The target is a helix-turn-helix type 11 domain-containing protein from Actinomycetota, possibly a single domain of it.

Target sequence: MNRTARLYALVEELRAAAPRPLTVAALAARFEISTRTVQRDLQALMQTGVPVRTTPGRGGGWSIAPEMTLPRSTSPPMKPRH

Starting nanobody, numbered sequentially along the chain: QVQLVETGGGLVQAGGSLRLSCATSGFTISDAYGGWYRQAPGKERELVASITIDGNTNYADSVKGRFTISRDNAKNTISLEMNSLKPDDTAVYYCNILRFDGDGSSNWGQGTQVTVSS

In silico complex, binder last:
Amino acid sequence: MNRTARLYALVEELRAAAPRPLTVAALAARFEISTRTVQRDLQALMQTGVPVRTTPGRGGGWSIAPEMTLPRSTSPPMKPRH
Amino acid sequence: QVQLVETGGGLVQAGGSLRLSCATSGFTISDAYGGWYRQAPGKERELVASITIDGNTNYADSVKGRFTISRDNAKNTISLEMNSLKPDDTAVYYCNILRFDGDGSSNWGQGTQVTVSS
């Protein structure tokens, strides 16, 4: 899977799990890649404007903010609520 | 214990320059995503610049060409060089470090005031 396709699949994995966060280790296992590669992919998503969030501690991890679920093309992108 | 300390803020005339520094302790920044944010009175905190673990940078449109974010892993610092400052750049500037140890960690400094007079 090339990187562009993996970035889209990563977004879809995070969206499908929402609101439950996923760990770097879980994402690495699902895509059969290193944790370092997951870290790079998450940073690329953040720099392109994907609203990635972190929740520290047990049960925490990485998630996408609810704004990513806004489908309508006739509305401007909304800011994160917090 | 993880600590972030911003330094380098102050009062400067429009057109001037400042260099902000974010010193970190309690972890190495080689695995960290760094960012500088700012918040003016009555406004929401906004991203100014970010830098990845590999050194890839991104900037808010309002600061492109004037600000430069950098990291120095040997000194464990992330810096923001600010040139051609404008009164609209007046804000409290915050360093943010996002670590990838386990479930992710985000740390903020206390902020440093930057005031640009006309």
């Amino acid at each position: 899977m090339n990187r562009t396709a993996r970035l889209y699949a990563l977004v879809e994995e995070l969206r499908a799990a929402a609101p439950r966060p996923l760990t770097v280790a879980a994402l690495a296992a699902r895509f059969e890649i290193s944790t370092r590669t997951v870290q790079r992919d998450l940073q690329a998503l953040m720099q392109t404007g994907v609203p990635v969030r972190t929740t520290p501690g047990r049960g925490g991890g990485w998630s996408i903010a609810p704004e990513m679920t806004l489908p309508r093309s006739t509305s401007p992108p909304m800011k994160p609520r917090h | 214990q993880v600590q972030l300390v911003e330094t380098g803020g102050g009062l400067v005339q429009a057109g001037g320059s400042l260099r902000l520094s974010c010193a970190t302790s309690g972890f190495t920044i080689s695995d960290a995503y760094g960012g500088w944010y700012r918040q003016a009175p009555g406004k929401e905190r906004e991203l100014v610049a970010s830098i990845t673990i590999d050194g890839n940078t991104n900037y808010a449109d309002s600061v492109k060409g004037r600000f430069t974010i950098s990291r120095d892993n040997a000194k464990n610092t992330i810096s923001l060089e600010m040139n051609s400052l404008k009164p609209d750049d007046t804000a409290v500037y915050y360093c943010n470090i996002l670590r990838f140890d386990g479930d992710g960690s985000s740390n903020w400094g206390q902020g440093t005031q930057v005031t640009v007079s006309s």

All structures and effects on binding described here come from computation rather than measurement.

Round 1 tests S105→Y in the binder's CDR3, and predicted binding is essentially unchanged. The serine makes no lasting contact, whereas the tyrosine reaches P56 in a target loop. An aromatic ring can stack against proline, but this contact appears to add little. The starting design remains the parent sequence.

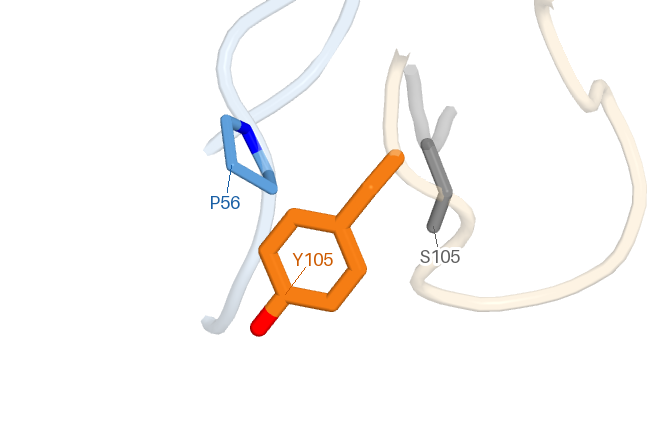
S105→Y beside target P56, with the old side chain in gray, the new one in orange and target residues in blue. Throughout, dashed lines are the polar contacts of just the one model drawn; the text counts only contacts that most of the models share.

In round 2, S50→T + F100→R + D103→Y is expected to reduce affinity sharply. In the parent sequence, S50 of CDR2 hydrogen-bonds to target Q47, while in CDR3, F100 nestles among target Q39, L42, Q43 and W62, and D103 rests against target G57 and G60. The variant has no reliable bound structure and is dropped. Burying a charged arginine in the phenylalanine's partly hydrophobic site could be costly, though the other swaps may contribute.

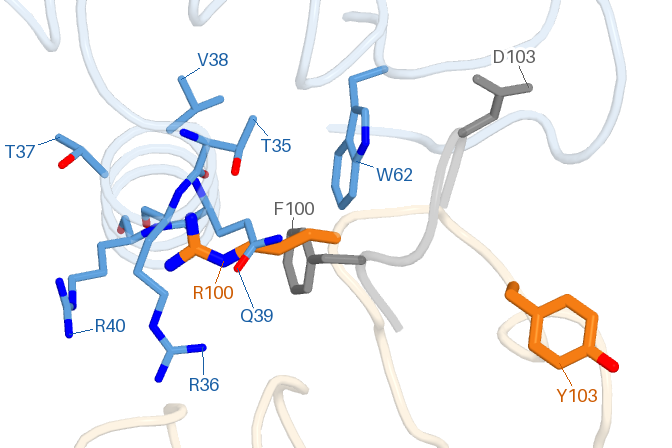
F100→R and D103→Y overlaid on the parent pose, near target R36, Q39, R40 and W62.

Round 3 combines Y33→F + L98→K + D103→P, for a large predicted gain. In CDR1, F33 keeps the tyrosine's contacts with Q43, M46 and Q47 on a target helix, so the hydroxyl seems dispensable. In CDR3, K98 stays against target M46 and W62, probably through its aliphatic stem, but loses the leucine's contact with target T54. P103 retains the aspartate's contacts with target G57 and G60, adds P56, and makes a backbone hydrogen bond to target T54. Binder F100 gives up its backbone hydrogen bond to target Q39.

Proline may stiffen CDR3 in a shape that suits the glycine-rich target loop, but no swap can be credited individually. All three are carried into the new parent sequence.

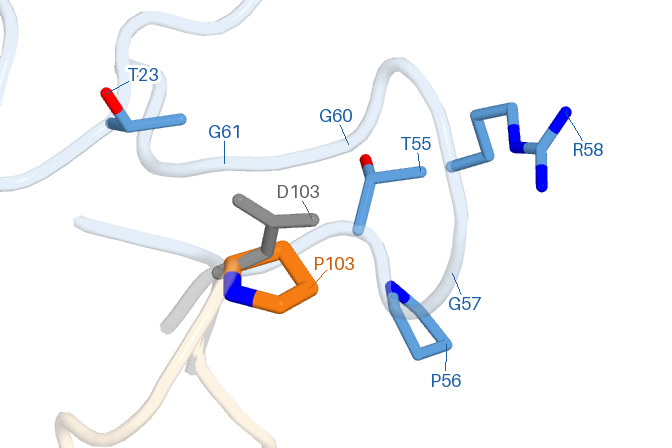
D103→P beside target T55, P56, G57, G60 and G61.

With S105→D in round 4, computed binding goes down. The binder's serine only grazes target T54, and the aspartate brushes T54 and P56 without forming a salt bridge or hydrogen bond. Such faint contacts do not explain the loss, and the serine stays.

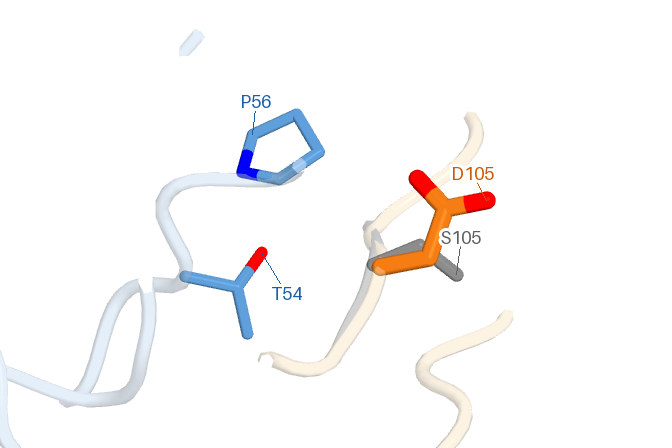
S105→D next to target T54 and P56.

Round 5 introduces D54→L + K98→I + S105→E, and predicted binding is greatly reduced. In the parent sequence, D54 of CDR2 forms salt bridges with target R36 and R40, K98 lies against target M46 and W62, and S105 is peripheral. The variant cannot be placed on the target with confidence and is discarded. Leucine cannot pair with arginine as a carboxylate does, which offers one plausible cause, although the CDR3 swaps are not separated from it.

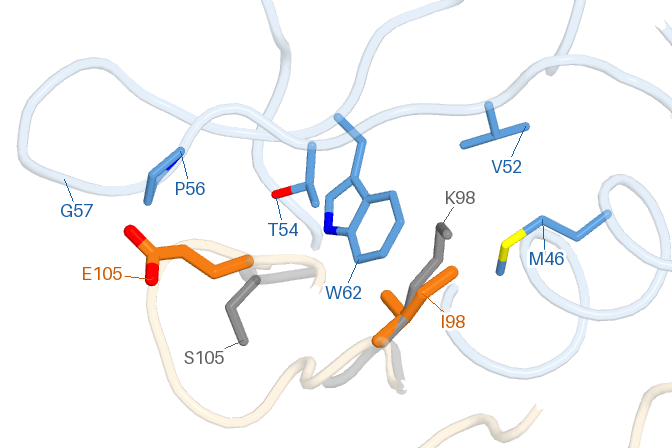
K98→I and S105→E superimposed on the parent pose, near target M46, T54, P56 and W62.

S105→N, in round 6, gives a large predicted loss. Like the aspartate, the asparagine merely skims target T54 and P56, and binder F100 also loses contact with target M46. Because asparagine is neutral, charge alone cannot account for both results at this position. An indirect effect on the shape of CDR3 is possible, but the contacts leave the size of the loss unexplained. The swap is not kept.

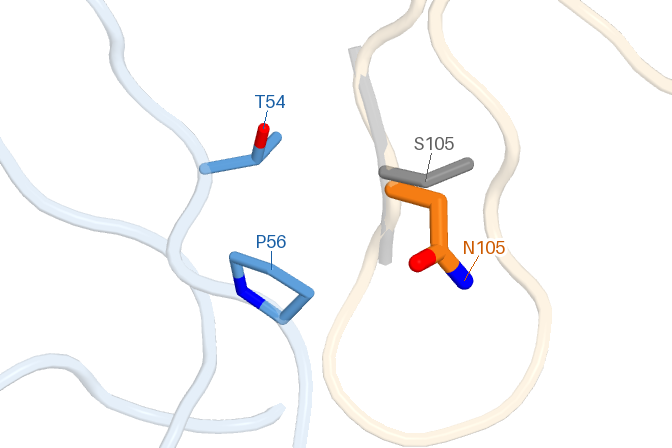
S105→N alongside target T54 and P56.

Round 7 changes consecutive CDR3 residues with P103→T + G104→H + S105→H, and computed binding falls steeply. T103 trades the proline's packing against target P56, G57 and G60, and its bond to T54, for a hydrogen bond between its own backbone and that of G57. Where the glycine made only glancing contact, H104 meets target G61 and bonds to target T54 through its backbone. H105 leans on target P56.

Elsewhere, binder D31, N58 and F100 gain hydrogen bonds to target Q43, Q47 and Q39, respectively, while binder D54 loses its salt bridge to target R36. The added bonds evidently do not compensate, perhaps because the proline and glycine set a favorable loop shape. The parent sequence is retained.

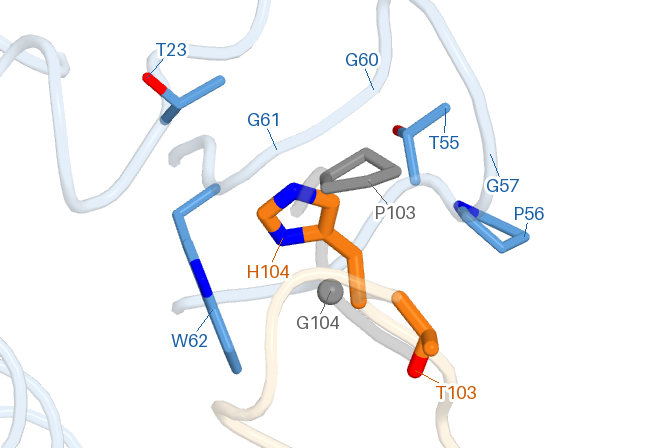
P103→T and G104→H near target P56, G57, G60 and G61, with the parent binder overlaid on the variant's pose.

In round 8, the CDR2 swaps I53→V + D54→T + N56→I are expected to reduce affinity substantially. The parent's I53 contacts target R36 and Q43, D54 pairs with target R36 and R40, and the backbones of I53 and N56 hydrogen-bond to target Q43 and Q47, respectively. No dependable complex emerges, and the variant is set aside. A shorter side chain at 53 and a missing charge at 54 could both weaken the fit to this arginine-bearing helix.

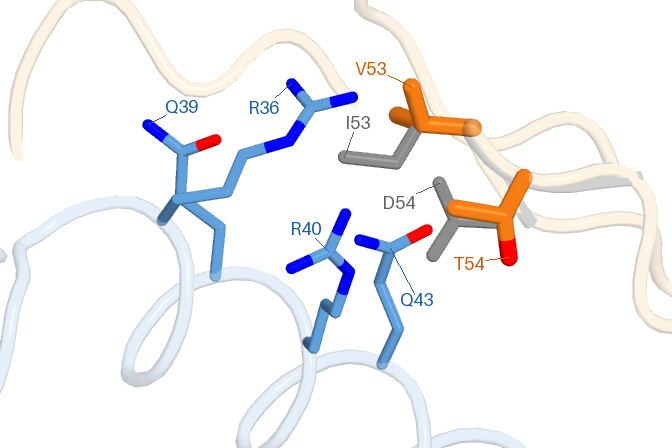
I53→V and D54→T mapped onto the parent pose, with target R36, Q39, R40 and Q43.

Round 9 tests P103→T + G104→S + S105→H, and predicted binding is again much reduced. The swaps remove the proline that sits against target P56, G57 and G60, along with its lightly contacting neighbors, and the variant's binding mode is uncertain. It differs from round 7 only in having serine at binder position 104, so the bulk of histidine there is unlikely to be the sole cause of that earlier loss. None of the swaps is adopted.

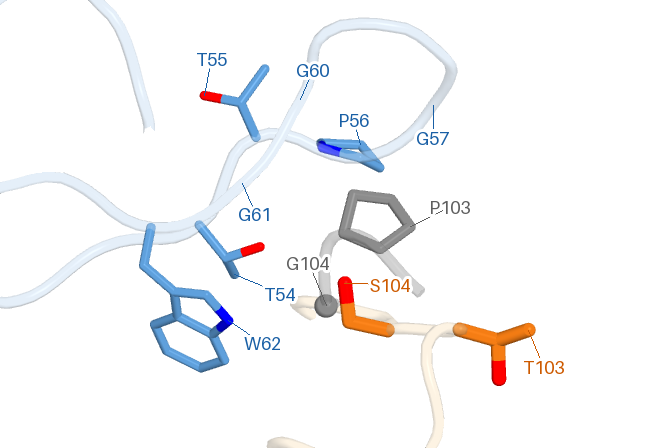
P103→T and G104→S overlaid on the parent pose, beside target T54, P56, G57 and G60.

For F33→S + D54→W + P103→D in round 10, the result is a large predicted loss. Serine is too small to cover target Q43, M46 and Q47 as F33 does, tryptophan cannot form D54's salt bridges, and aspartate undoes the proline introduced in round 3. With all three CDRs altered and no trustworthy pose, the loss cannot be apportioned. The parent sequence stands.

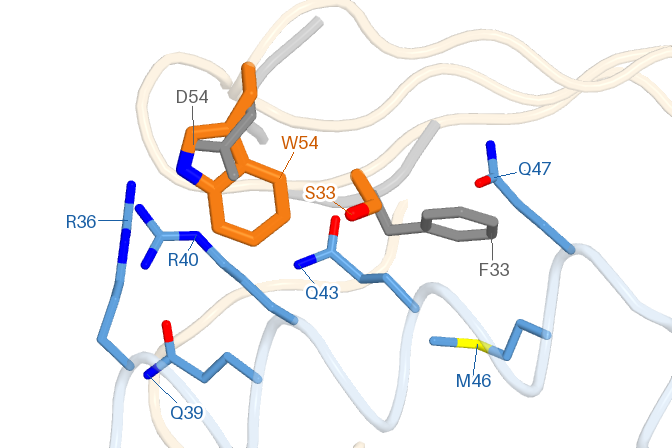
D54→W and F33→S placed on the parent pose, facing target R36, R40, Q43, M46 and Q47.

Round 11 makes the single CDR2 swap T52→R, and computed binding drops sharply. The binder's threonine fits against target Q43 and Q47, whereas the arginine variant has no well-defined position on the target and is rejected. A long cationic side chain probably crowds this site, and it may also be repelled by nearby target arginines such as R40.

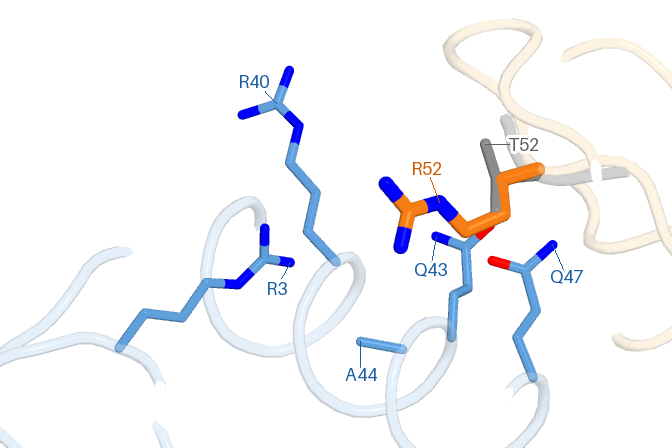
T52→R overlaid on the parent pose, near target R3, R40, Q43, A44 and Q47.

In round 12, D31→S + N56→T + F100→R greatly reduces predicted binding. In the parent sequence, D31 of CDR1 forms a salt bridge with target R36, the N56 backbone bonds to target Q47, and F100 contacts target Q39, L42, Q43, M46 and W62. The variant yields no reliable complex and is dropped. Removing an acid and adding a base probably works against this positively charged surface. F100→R also appeared in round 2, but neither round isolates it.

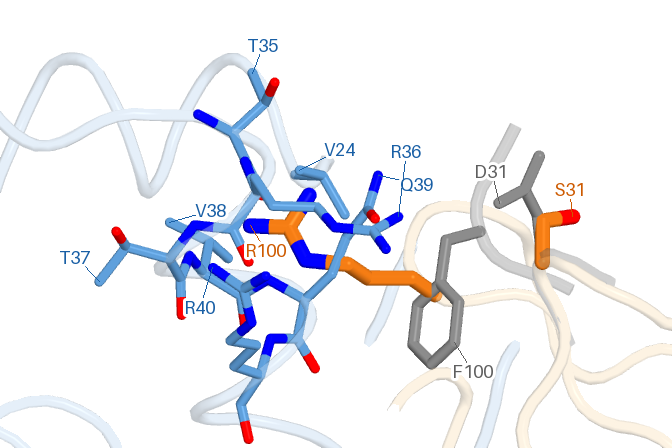
F100→R and D31→S superimposed on the parent pose, near target V24, R36, Q39 and R40.

Round 13 combines D54→K + F100→Y + P103→I, which is expected to reduce affinity markedly. Lysine reverses the charge facing target R36 and R40, tyrosine adds a hydroxyl to the ring lodged by target L42 and W62, and isoleucine lacks the proline's backbone constraint. The bound structure is uncertain, so the result says little about whether tyrosine alone would fit. The swaps are not carried forward.

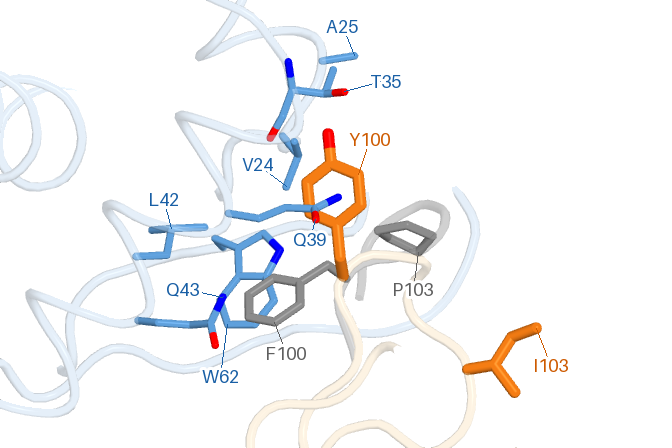
F100→Y and P103→I mapped onto the parent pose, with target V24, Q39, L42, Q43 and W62.

With I51→A + D54→S + N56→W in round 14, computed binding goes down steeply. The parent's I51 hardly reaches target Q47 and may serve mainly to support CDR2, while D54 supplies salt bridges and N56 a backbone bond to Q47. No credible pose is found, and the parent sequence is kept. Every replacement of binder D54 so far accompanies a large predicted loss, which suggests a need for the acid, although other swaps are always present.

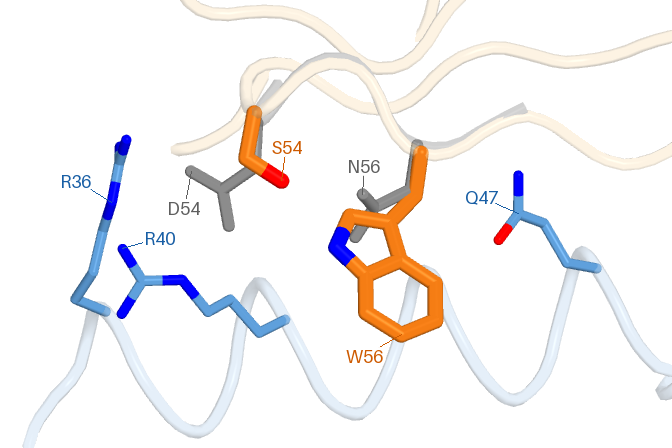
N56→W and D54→S overlaid on the parent pose, beside target R36, R40 and Q47.

Round 15 tests I53→F in CDR2, and predicted binding is improved. The phenylalanine preserves the isoleucine's contacts with target R36 and Q43, including the backbone hydrogen bond to Q43, and extends to Q39 and R40. Its broad ring likely covers more of these long side chains and may allow cation–π interactions with the arginines. The predicted gain comes even though binder D54 loses its salt bridge to R36, keeping the one to R40. This variant becomes the parent sequence.

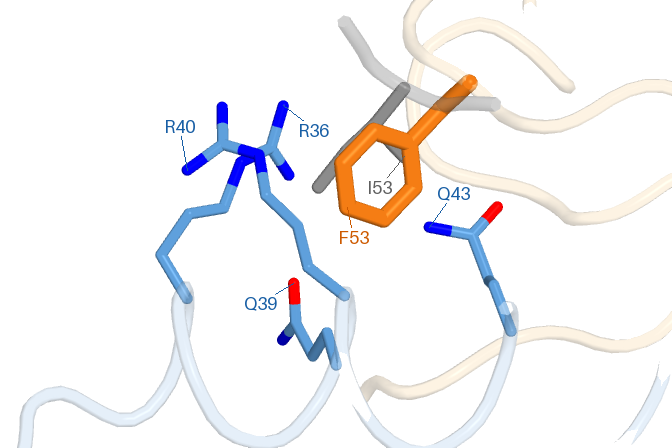
I53→F among target R36, Q39, R40 and Q43.

Round 16 applies F53→I + P103→S + S105→E and produces a large predicted loss. It removes the ring just added, places an acid at the binder position that grazes target T54, and replaces P103, which in this parent lies against target P56, G57 and G60 and shares a backbone hydrogen bond with G61. The variant has no dependable pose and is discarded. The drop is larger than the predicted gain in round 15, suggesting that the CDR3 swaps contribute.

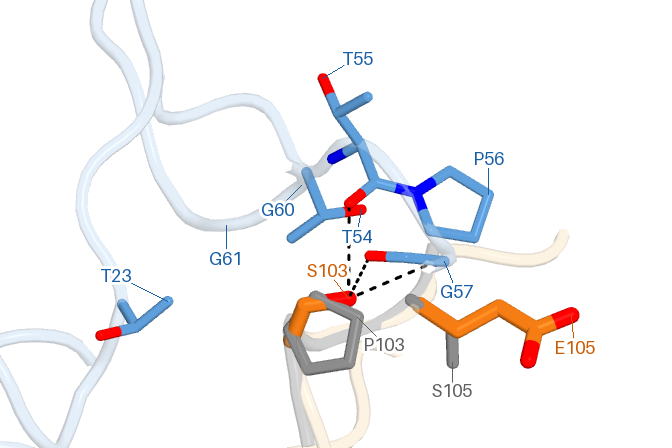
P103→S and S105→E near target T54, P56, G57, G60 and G61.

The best design overall is the round 15 variant, which carries Y33→F + I53→F + L98→K + D103→P. Its modelled interface is confident, and its predicted binding is greatly improved over the start.

Final sequence: QVQLVETGGGLVQAGGSLRLSCATSGFTISDAFGGWYRQAPGKERELVASITFDGNTNYADSVKGRFTISRDNAKNTISLEMNSLKPDDTAVYYCNIKRFDGPGSSNWGQGTQVTVSS

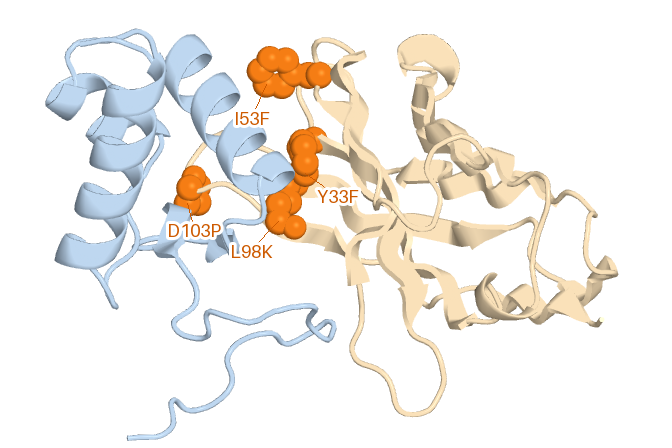
The final complex, with the target in pale blue, the binder in pale orange and side chains that differ from the start as orange spheres.

For this target, the predictions favor aromatic coverage of the helix spanning R36 to Q47, supported by acidic partners for its arginines. Binder F53 covers target R36, Q39, R40 and Q43, and binder F33 covers Q43, M46 and Q47. Binder F100 occupies the site lined by target V24, Q39, L42, Q43, M46 and W62, with binder K98 alongside M46 and W62. Binder D31 and D54 pair with target R36 and R40, respectively. Compact CDR2 residues complete this face, with T52 against target Q43 and S50, N56 and N58 around target Q47. Against the target's P56–G61 loop, the favored CDR3 has proline at 103 followed by glycine and serine, and the backbone of binder S106 bonds to target T54.

The predictions argue most directly against arginine at binder position 52 and aspartate or asparagine at 105. They also disfavor removing the acids at 31 and 54, shrinking F33, placing arginine at 100 and replacing P103, although that evidence comes only from combined swaps.